Interviewer: The target is an ester cyclase from Chloroflexota: MSSPRRYAGATAAQRPSILPAAPWSARNSYPKGEIHMYGTIARVTAPPANVGTMQALAQRIGMAPGQVARYIFQADADPGELWLVALFESKDAYWANARSPEQHARYLELRSLLNADPEWHDGAVIEAAIGAAAADRNAASVRRVYDELINQENKAVIDELFAPDVVIHDPFMGTMQGMDAFRQLLGLFDTAFPHHRVTVEAIMEQGDLVCVLHTHTATHTGPFMGAAPTGRSIVVNGLELFRMAGGKIVEFWRKDDDASLLMQLGILPAPAAA

The starting minibinder is: SNYGVPEDVYLKFFTNFAENFKKQYGVELAKLYLRIVIETGEEAPDDDTLAKASGAEARKALARLE

Here is the predicted structure of the unmutated complex.
Amino acid sequence: MSSPRRYAGATAAQRPSILPAAPWSARNSYPKGEIHMYGTIARVTAPPANVGTMQALAQRIGMAPGQVARYIFQADADPGELWLVALFESKDAYWANARSPEQHARYLELRSLLNADPEWHDGAVIEAAIGAAAADRNAASVRRVYDELINQENKAVIDELFAPDVVIHDPFMGTMQGMDAFRQLLGLFDTAFPHHRVTVEAIMEQGDLVCVLHTHTATHTGPFMGAAPTGRSIVVNGLELFRMAGGKIVEFWRKDDDASLLMQLGILPAPAAA
Amino acid sequence: SNYGVPEDVYLKFFTNFAENFKKQYGVELAKLYLRIVIETGEEAPDDDTLAKASGAEARKALARLE
């Protein structure tokens, strides 16, 4: 009856190894609101000297398509005892990855670092919650810059959303630091483009970084960098990257399509035929 | 809102903007931009002190490029 309880036999060649590979939003296949996540919690043992190599391997491999989370836990009592958590958006996504030749190759690389075969514990997620401290709070905080600071013109949120020593990287203004510099930069744009609006087209969070694709619309009714107001309407696409710490923005990079803005204002001539 | 950025702060931003404009688009397009700012200051009403000051700064910057 009780053959080896490790999962090595049936799936040794096709086990996810901290994971990666390919999916498809299983969410598109299921009714809204159901929990469809599936994955494994695997116990492994390794020489402690190999743990750094295991971390580097995981970082290099990244997330598989359809993978929603990865954790590597190290036991307090034994630095060579690790628990690998891989969660996918669906059972189908999990097994598509696990059976792929690409995942098999990644597993062999992991296995070479372990003392023995992993103990796999595959299963469905039947309950999931993320605490307020972790649940997309960085992206939610950054979205408030667009929704509240810009679109509602609510300057009172600046102290709540930004660190006092925030660092700003701007292609034209250079690198600036501090809340006074940030308020002055905002004032400069508000002068030229009062009541400008922004649409968030996409927002993505990874670790302490949030990236936003957005579109600004405005009318040029005040002076801008020495140029007189033109009365022209503008539409400018852009990207911003935000670094977060302690729930606040500590650093950001503005990568708007400034050339398009300057051409729309008539400050930069349209390119001639090359 | 008003045009309430203090003039000295605005001129610092203008100077940084003009220098980085030159770096990104080259000196010939920077000269064209600076001439727009000079003309804006010359055509502005006398009480538009920001336009006048920006034009004066642009004139200094243009002279350094020629």

Designer: The structures and binding effects discussed here may be plausible, but all are computed, not measured.

Interviewer: The first candidate is F13->V. Binder F13, in the first helix, touches target M173, M176, Q184, L185 and L188. What happens?

Designer: It ranks far worse. Valine keeps target M173 and L188 and adds M225, but loses the rest. Its branching near the backbone may sit poorly in this helix.

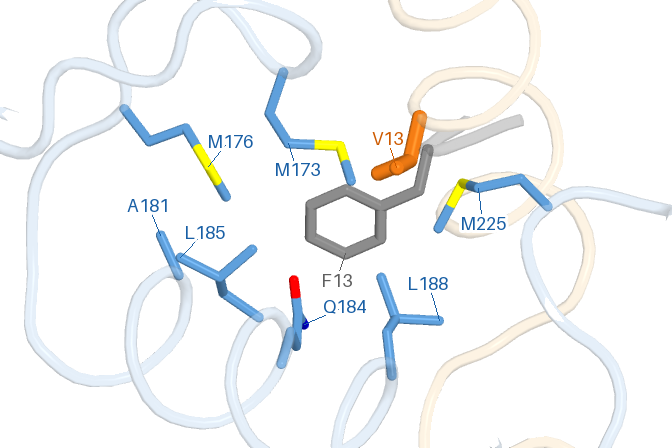
F13->V near target M173, M176, Q184 and L188, with the old side chain gray, the new one orange and target residues blue. Only one of the repeated predictions is pictured each time, with dashes for its possible hydrogen bonds; the description keeps to bonds found in a majority of the models.

Interviewer: What about N20->D? Binder N20 rests against target F172 and hydrogen-bonds to its backbone.

Designer: The modelled interaction gets much weaker, with no reliable placement of the binder. Aspartate lacks the amide's hydrogen-bond donor and brings a charge beside an aromatic ring, and either could hurt.

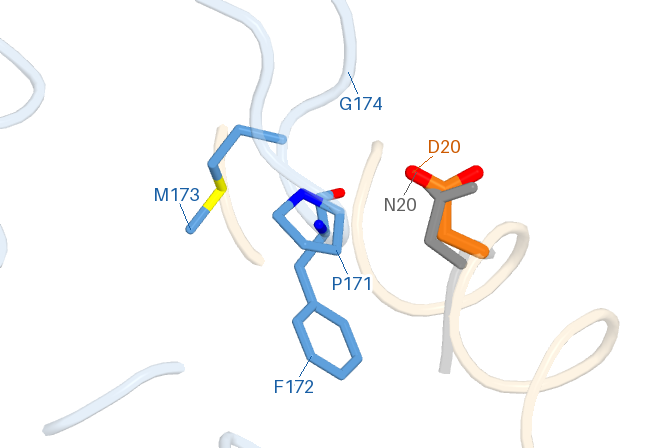
N20->D overlaid on the earlier pose, near target P171, F172 and M173.

Interviewer: Next is F17->I. That binder ring lies among target F172, M173, F224, M225 and L262.

Designer: It comes out far behind in the prediction, and the binding mode is uncertain. Isoleucine is hydrophobic too, so this cluster probably needs the ring's shape.

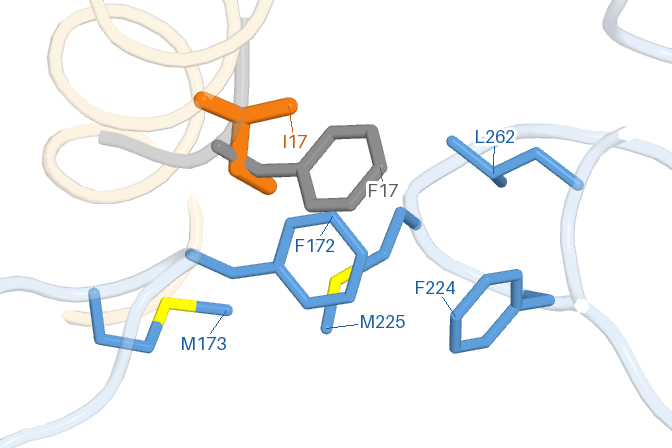
F17->I among target F172, M173, F224, M225 and L262.

Interviewer: And Y25->S, where the binder's tyrosine meets target F172, A259, L262 and L268?

Designer: That is predicted to be strongly deleterious, leaving no dependable pose. Small, polar serine presumably cannot cover this nonpolar patch.

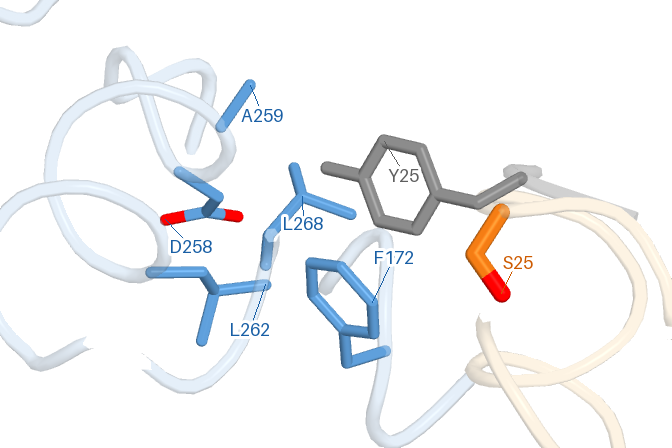
Y25->S overlaid on the earlier pose, near target F172, A259, L262 and L268.

Interviewer: Now S1->F + F17->W + V37->Y. Binder S1 has no stable partner, F17 sits in its hydrophobic cluster, and V37 touches target G226.

Designer: The candidate is far inferior by the score and has no convincing placement. Larger rings might crowd the interface, but no single edit can be blamed.

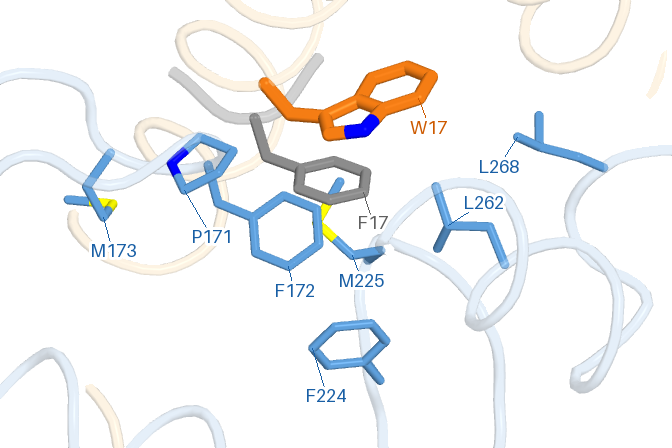
F17->W among target F172, M173, F224, M225 and L262.

Interviewer: How does F13->A fare, replacing the ring that reaches from target M173 to L188?

Designer: It is predicted to be about neutral, so the starting design remains the running best. Alanine touches only target M173 and L188. Lost contacts alone therefore don't explain valine's result; alanine's greater ease in a helix may.

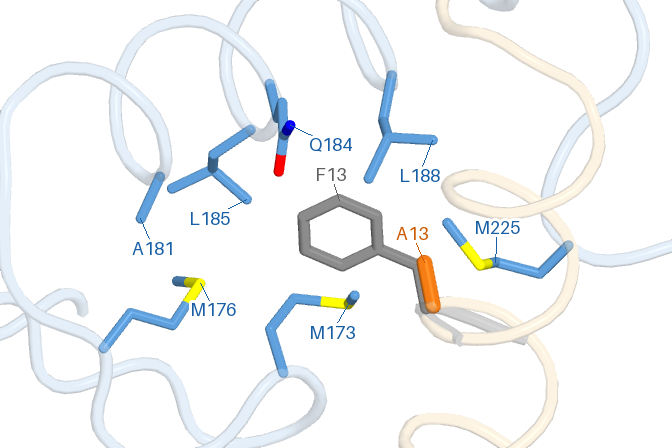
F13->A near target M173, M176, Q184 and L188.

Interviewer: Take F21->D. Binder F21 leans on target L262 and I267.

Designer: It ranks far worse, and the pose is unresolved. Burying a carboxylate against those hydrocarbon side chains is likely costly.

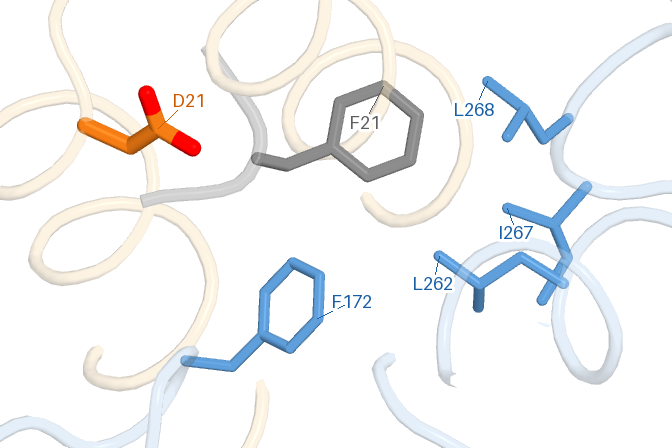
F21->D overlaid on the earlier pose, near target L262, I267 and L268.

Interviewer: In the binder's second helix, Y33 touches target I267 and hydrogen-bonds to the backbone of M225. What does Y33->W do?

Designer: The modelled interaction gets weaker. Tryptophan contacts both residues but lacks the hydrogen bond, a likely cause. Binder F17 also loses target F224, and binder T40 loses A228.

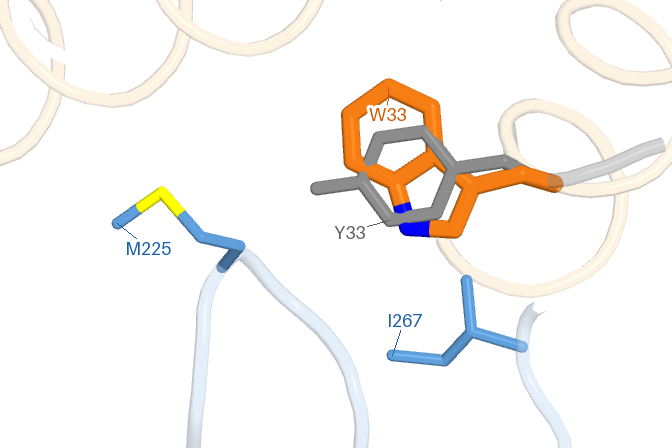
Y33->W beside target M225 and I267.

Interviewer: Then Y3->D + F17->L + I36->V. Binder Y3 touches target T191 and P223, F17 fills its cluster, and I36 grazes target G266 and I267.

Designer: This falls far behind in the prediction, without a trustworthy pose. Losing the F17 ring is a plausible cause, given the isoleucine result, though the other edits may contribute.

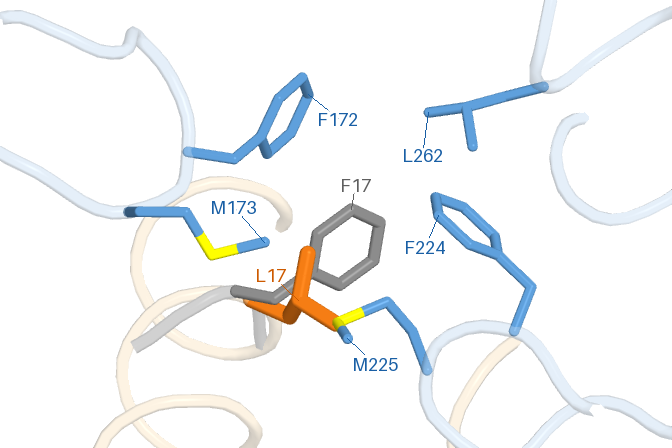
F17->L overlaid on the earlier pose, among target F172, M173, F224, M225 and L262.

Interviewer: What of F13->Y, at the ring beside target M173, M176, Q184, L185 and L188?

Designer: It is superior by the score and becomes the running best. Tyrosine keeps those contacts and hydrogen-bonds to target Q184. Since alanine does about as well as phenylalanine, the gain probably comes from the hydroxyl finding a polar partner.

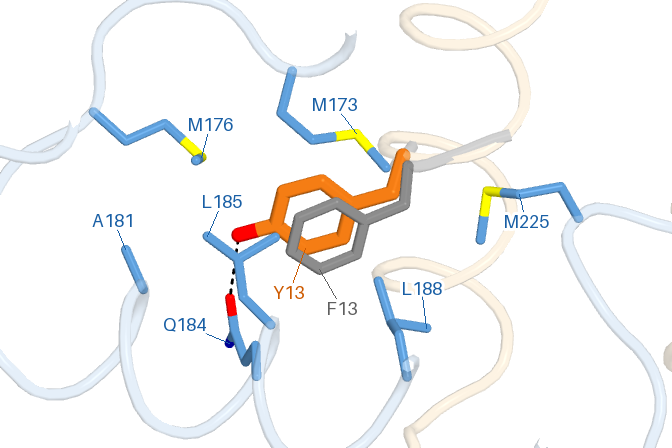
F13->Y near target M173, M176, Q184 and L188.

Interviewer: On that background comes V5->S. Binder V5, in the opening loop, lies against target G187 and L188.

Designer: The edit is predicted to be strongly deleterious, and the placement becomes uncertain. Valine's methyl groups may hold the loop against that target helix in a way serine cannot.

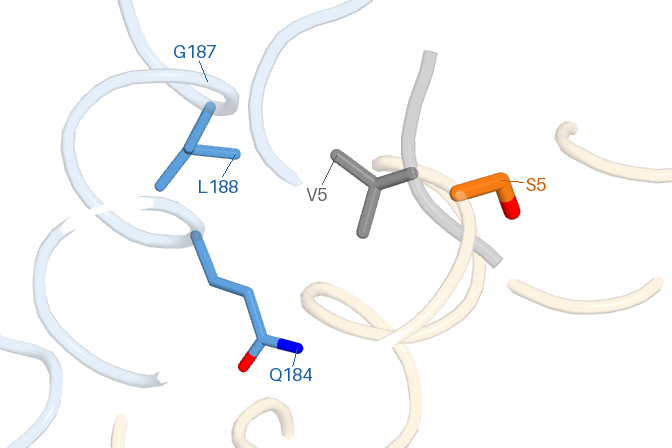
V5->S near target Q184, G187 and L188.

Interviewer: And N16->K? Binder N16 only brushes target F172 and M173.

Designer: It ranks better and joins Y13 in the running best. Lysine lies along target M173 and hydrogen-bonds to its backbone, probably helped by its longer reach.

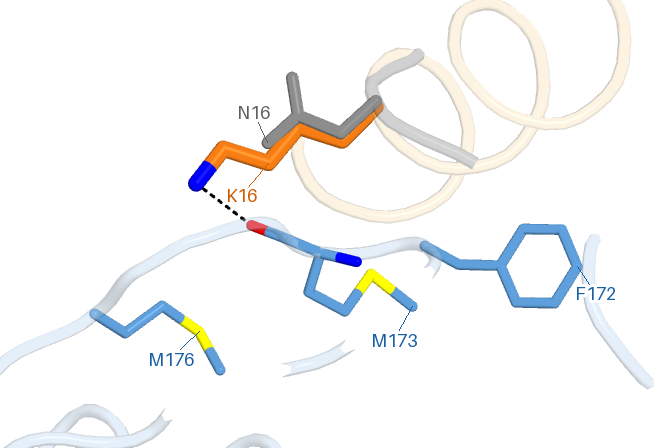
N16->K near target F172, M173 and M176.

Interviewer: Consider Y33->F, at the tyrosine that touches target I267 and bonds to the M225 backbone.

Designer: It is inferior by the score. The ring still contacts both residues, but the hydrogen bond is gone. With the tryptophan result, this suggests the hydroxyl matters.

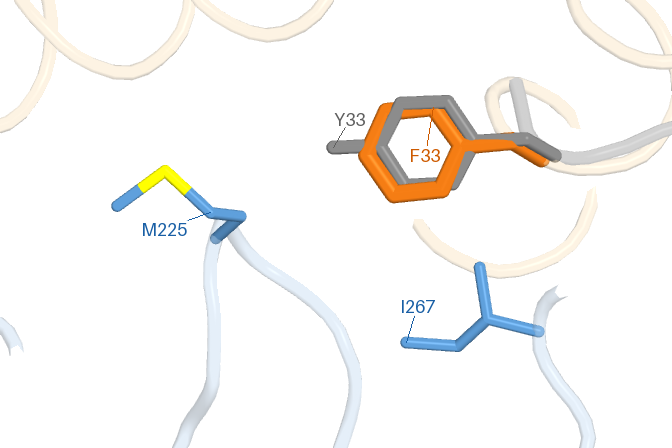
Y33->F beside target M225 and I267.

Interviewer: Next, N20->D + T40->S + L50->H. Binder N20 bonds to the target's F172 backbone, T40 touches A228, and L50 skims P223.

Designer: The modelled interaction gets much weaker, and the pose shifts. D20 still touches target F172 without the hydrogen bond, and H50 has no lasting partner. S40 contacts target A227 and bonds to the A228 backbone, but binder Y10 loses its bond to M225. N20->D is the likeliest cause, given its result alone.

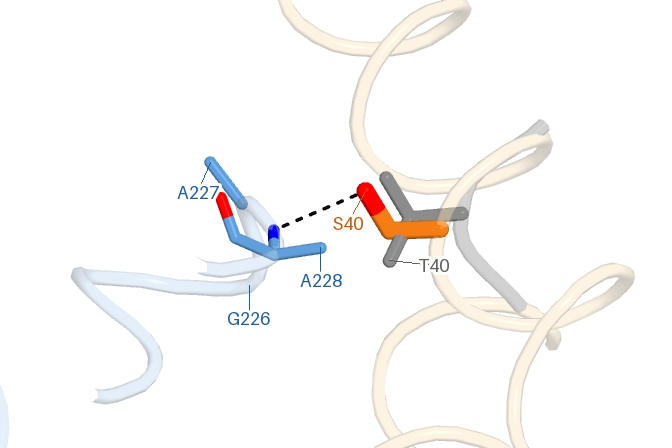
T40->S near target G226, A227 and A228.

Interviewer: How about K22->E + Q24->R + L29->N? Binder K22 has no regular partner, Q24 touches target F172 and bonds to the P171 backbone, and L29 meets target L268 and P269.

Designer: It comes out ahead in the prediction, and all three edits enter the running best. E22 remains unpartnered, R24 keeps F172 but loses the P171 bond, and N29 keeps both contacts. Binder Y25 and T40 gain hydrogen bonds to the target backbone at A259 and A228, respectively. Those may help, but no one edit can be credited.

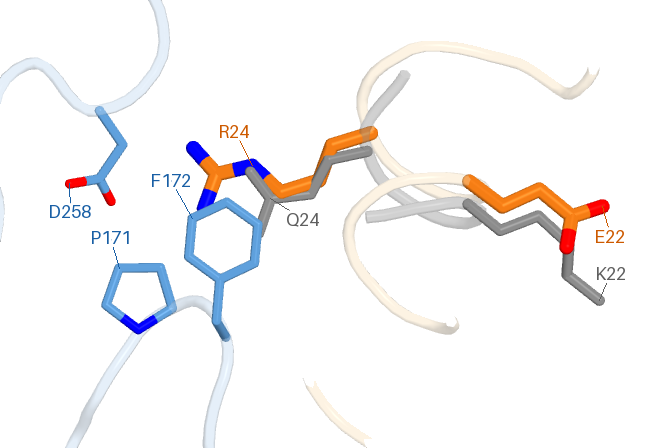
Q24->R and K22->E, with target P171, F172 and D258.

Interviewer: And R24->M, where the binder's arginine rests on target F172?

Designer: It ranks about the same, so arginine stays. Methionine touches target P171 and F172, suggesting that the positive charge is not essential here.

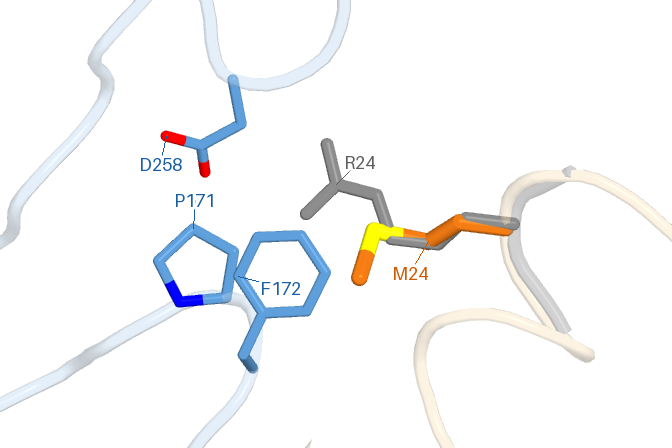
R24->M near target P171, F172 and D258.

Interviewer: Which design is best overall?

Designer: The one carrying F13->Y + N16->K + K22->E + Q24->R + L29->N. It ranks far better than the start, and its interface is confidently predicted.

Its sequence is: SNYGVPEDVYLKYFTKFAENFEKRYGVENAKLYLRIVIETGEEAPDDDTLAKASGAEARKALARLE

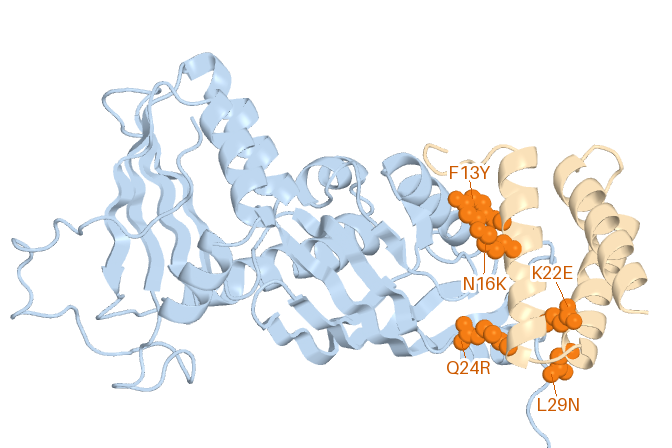
The final complex, with the target pale blue, the binder pale orange and side chains that differ from the start as orange spheres.

Interviewer: What does this target want from a binder?

Designer: The predictions favor an aromatic core of binder F17, F21 and Y25 over the hydrophobic surface around target F172, M225, L262 and I267, with nonpolar V5 beside target L188.

They also favor well-placed hydrogen bonds: binder N20 to the target backbone at F172, Y33 to the backbone at M225, and Y13 to Q184. Binder Y10 bonds to the backbone at M225 and G226, though it is never edited. Lysine suits binder position 16 beside target M173, while 24 accepts arginine or methionine.

On the binder, the predictions argue against aspartate at 20 or 21, serine at 5 or 25, valine at 13, swapping the F17 ring for an aliphatic side chain, and giving up the Y33 hydroxyl.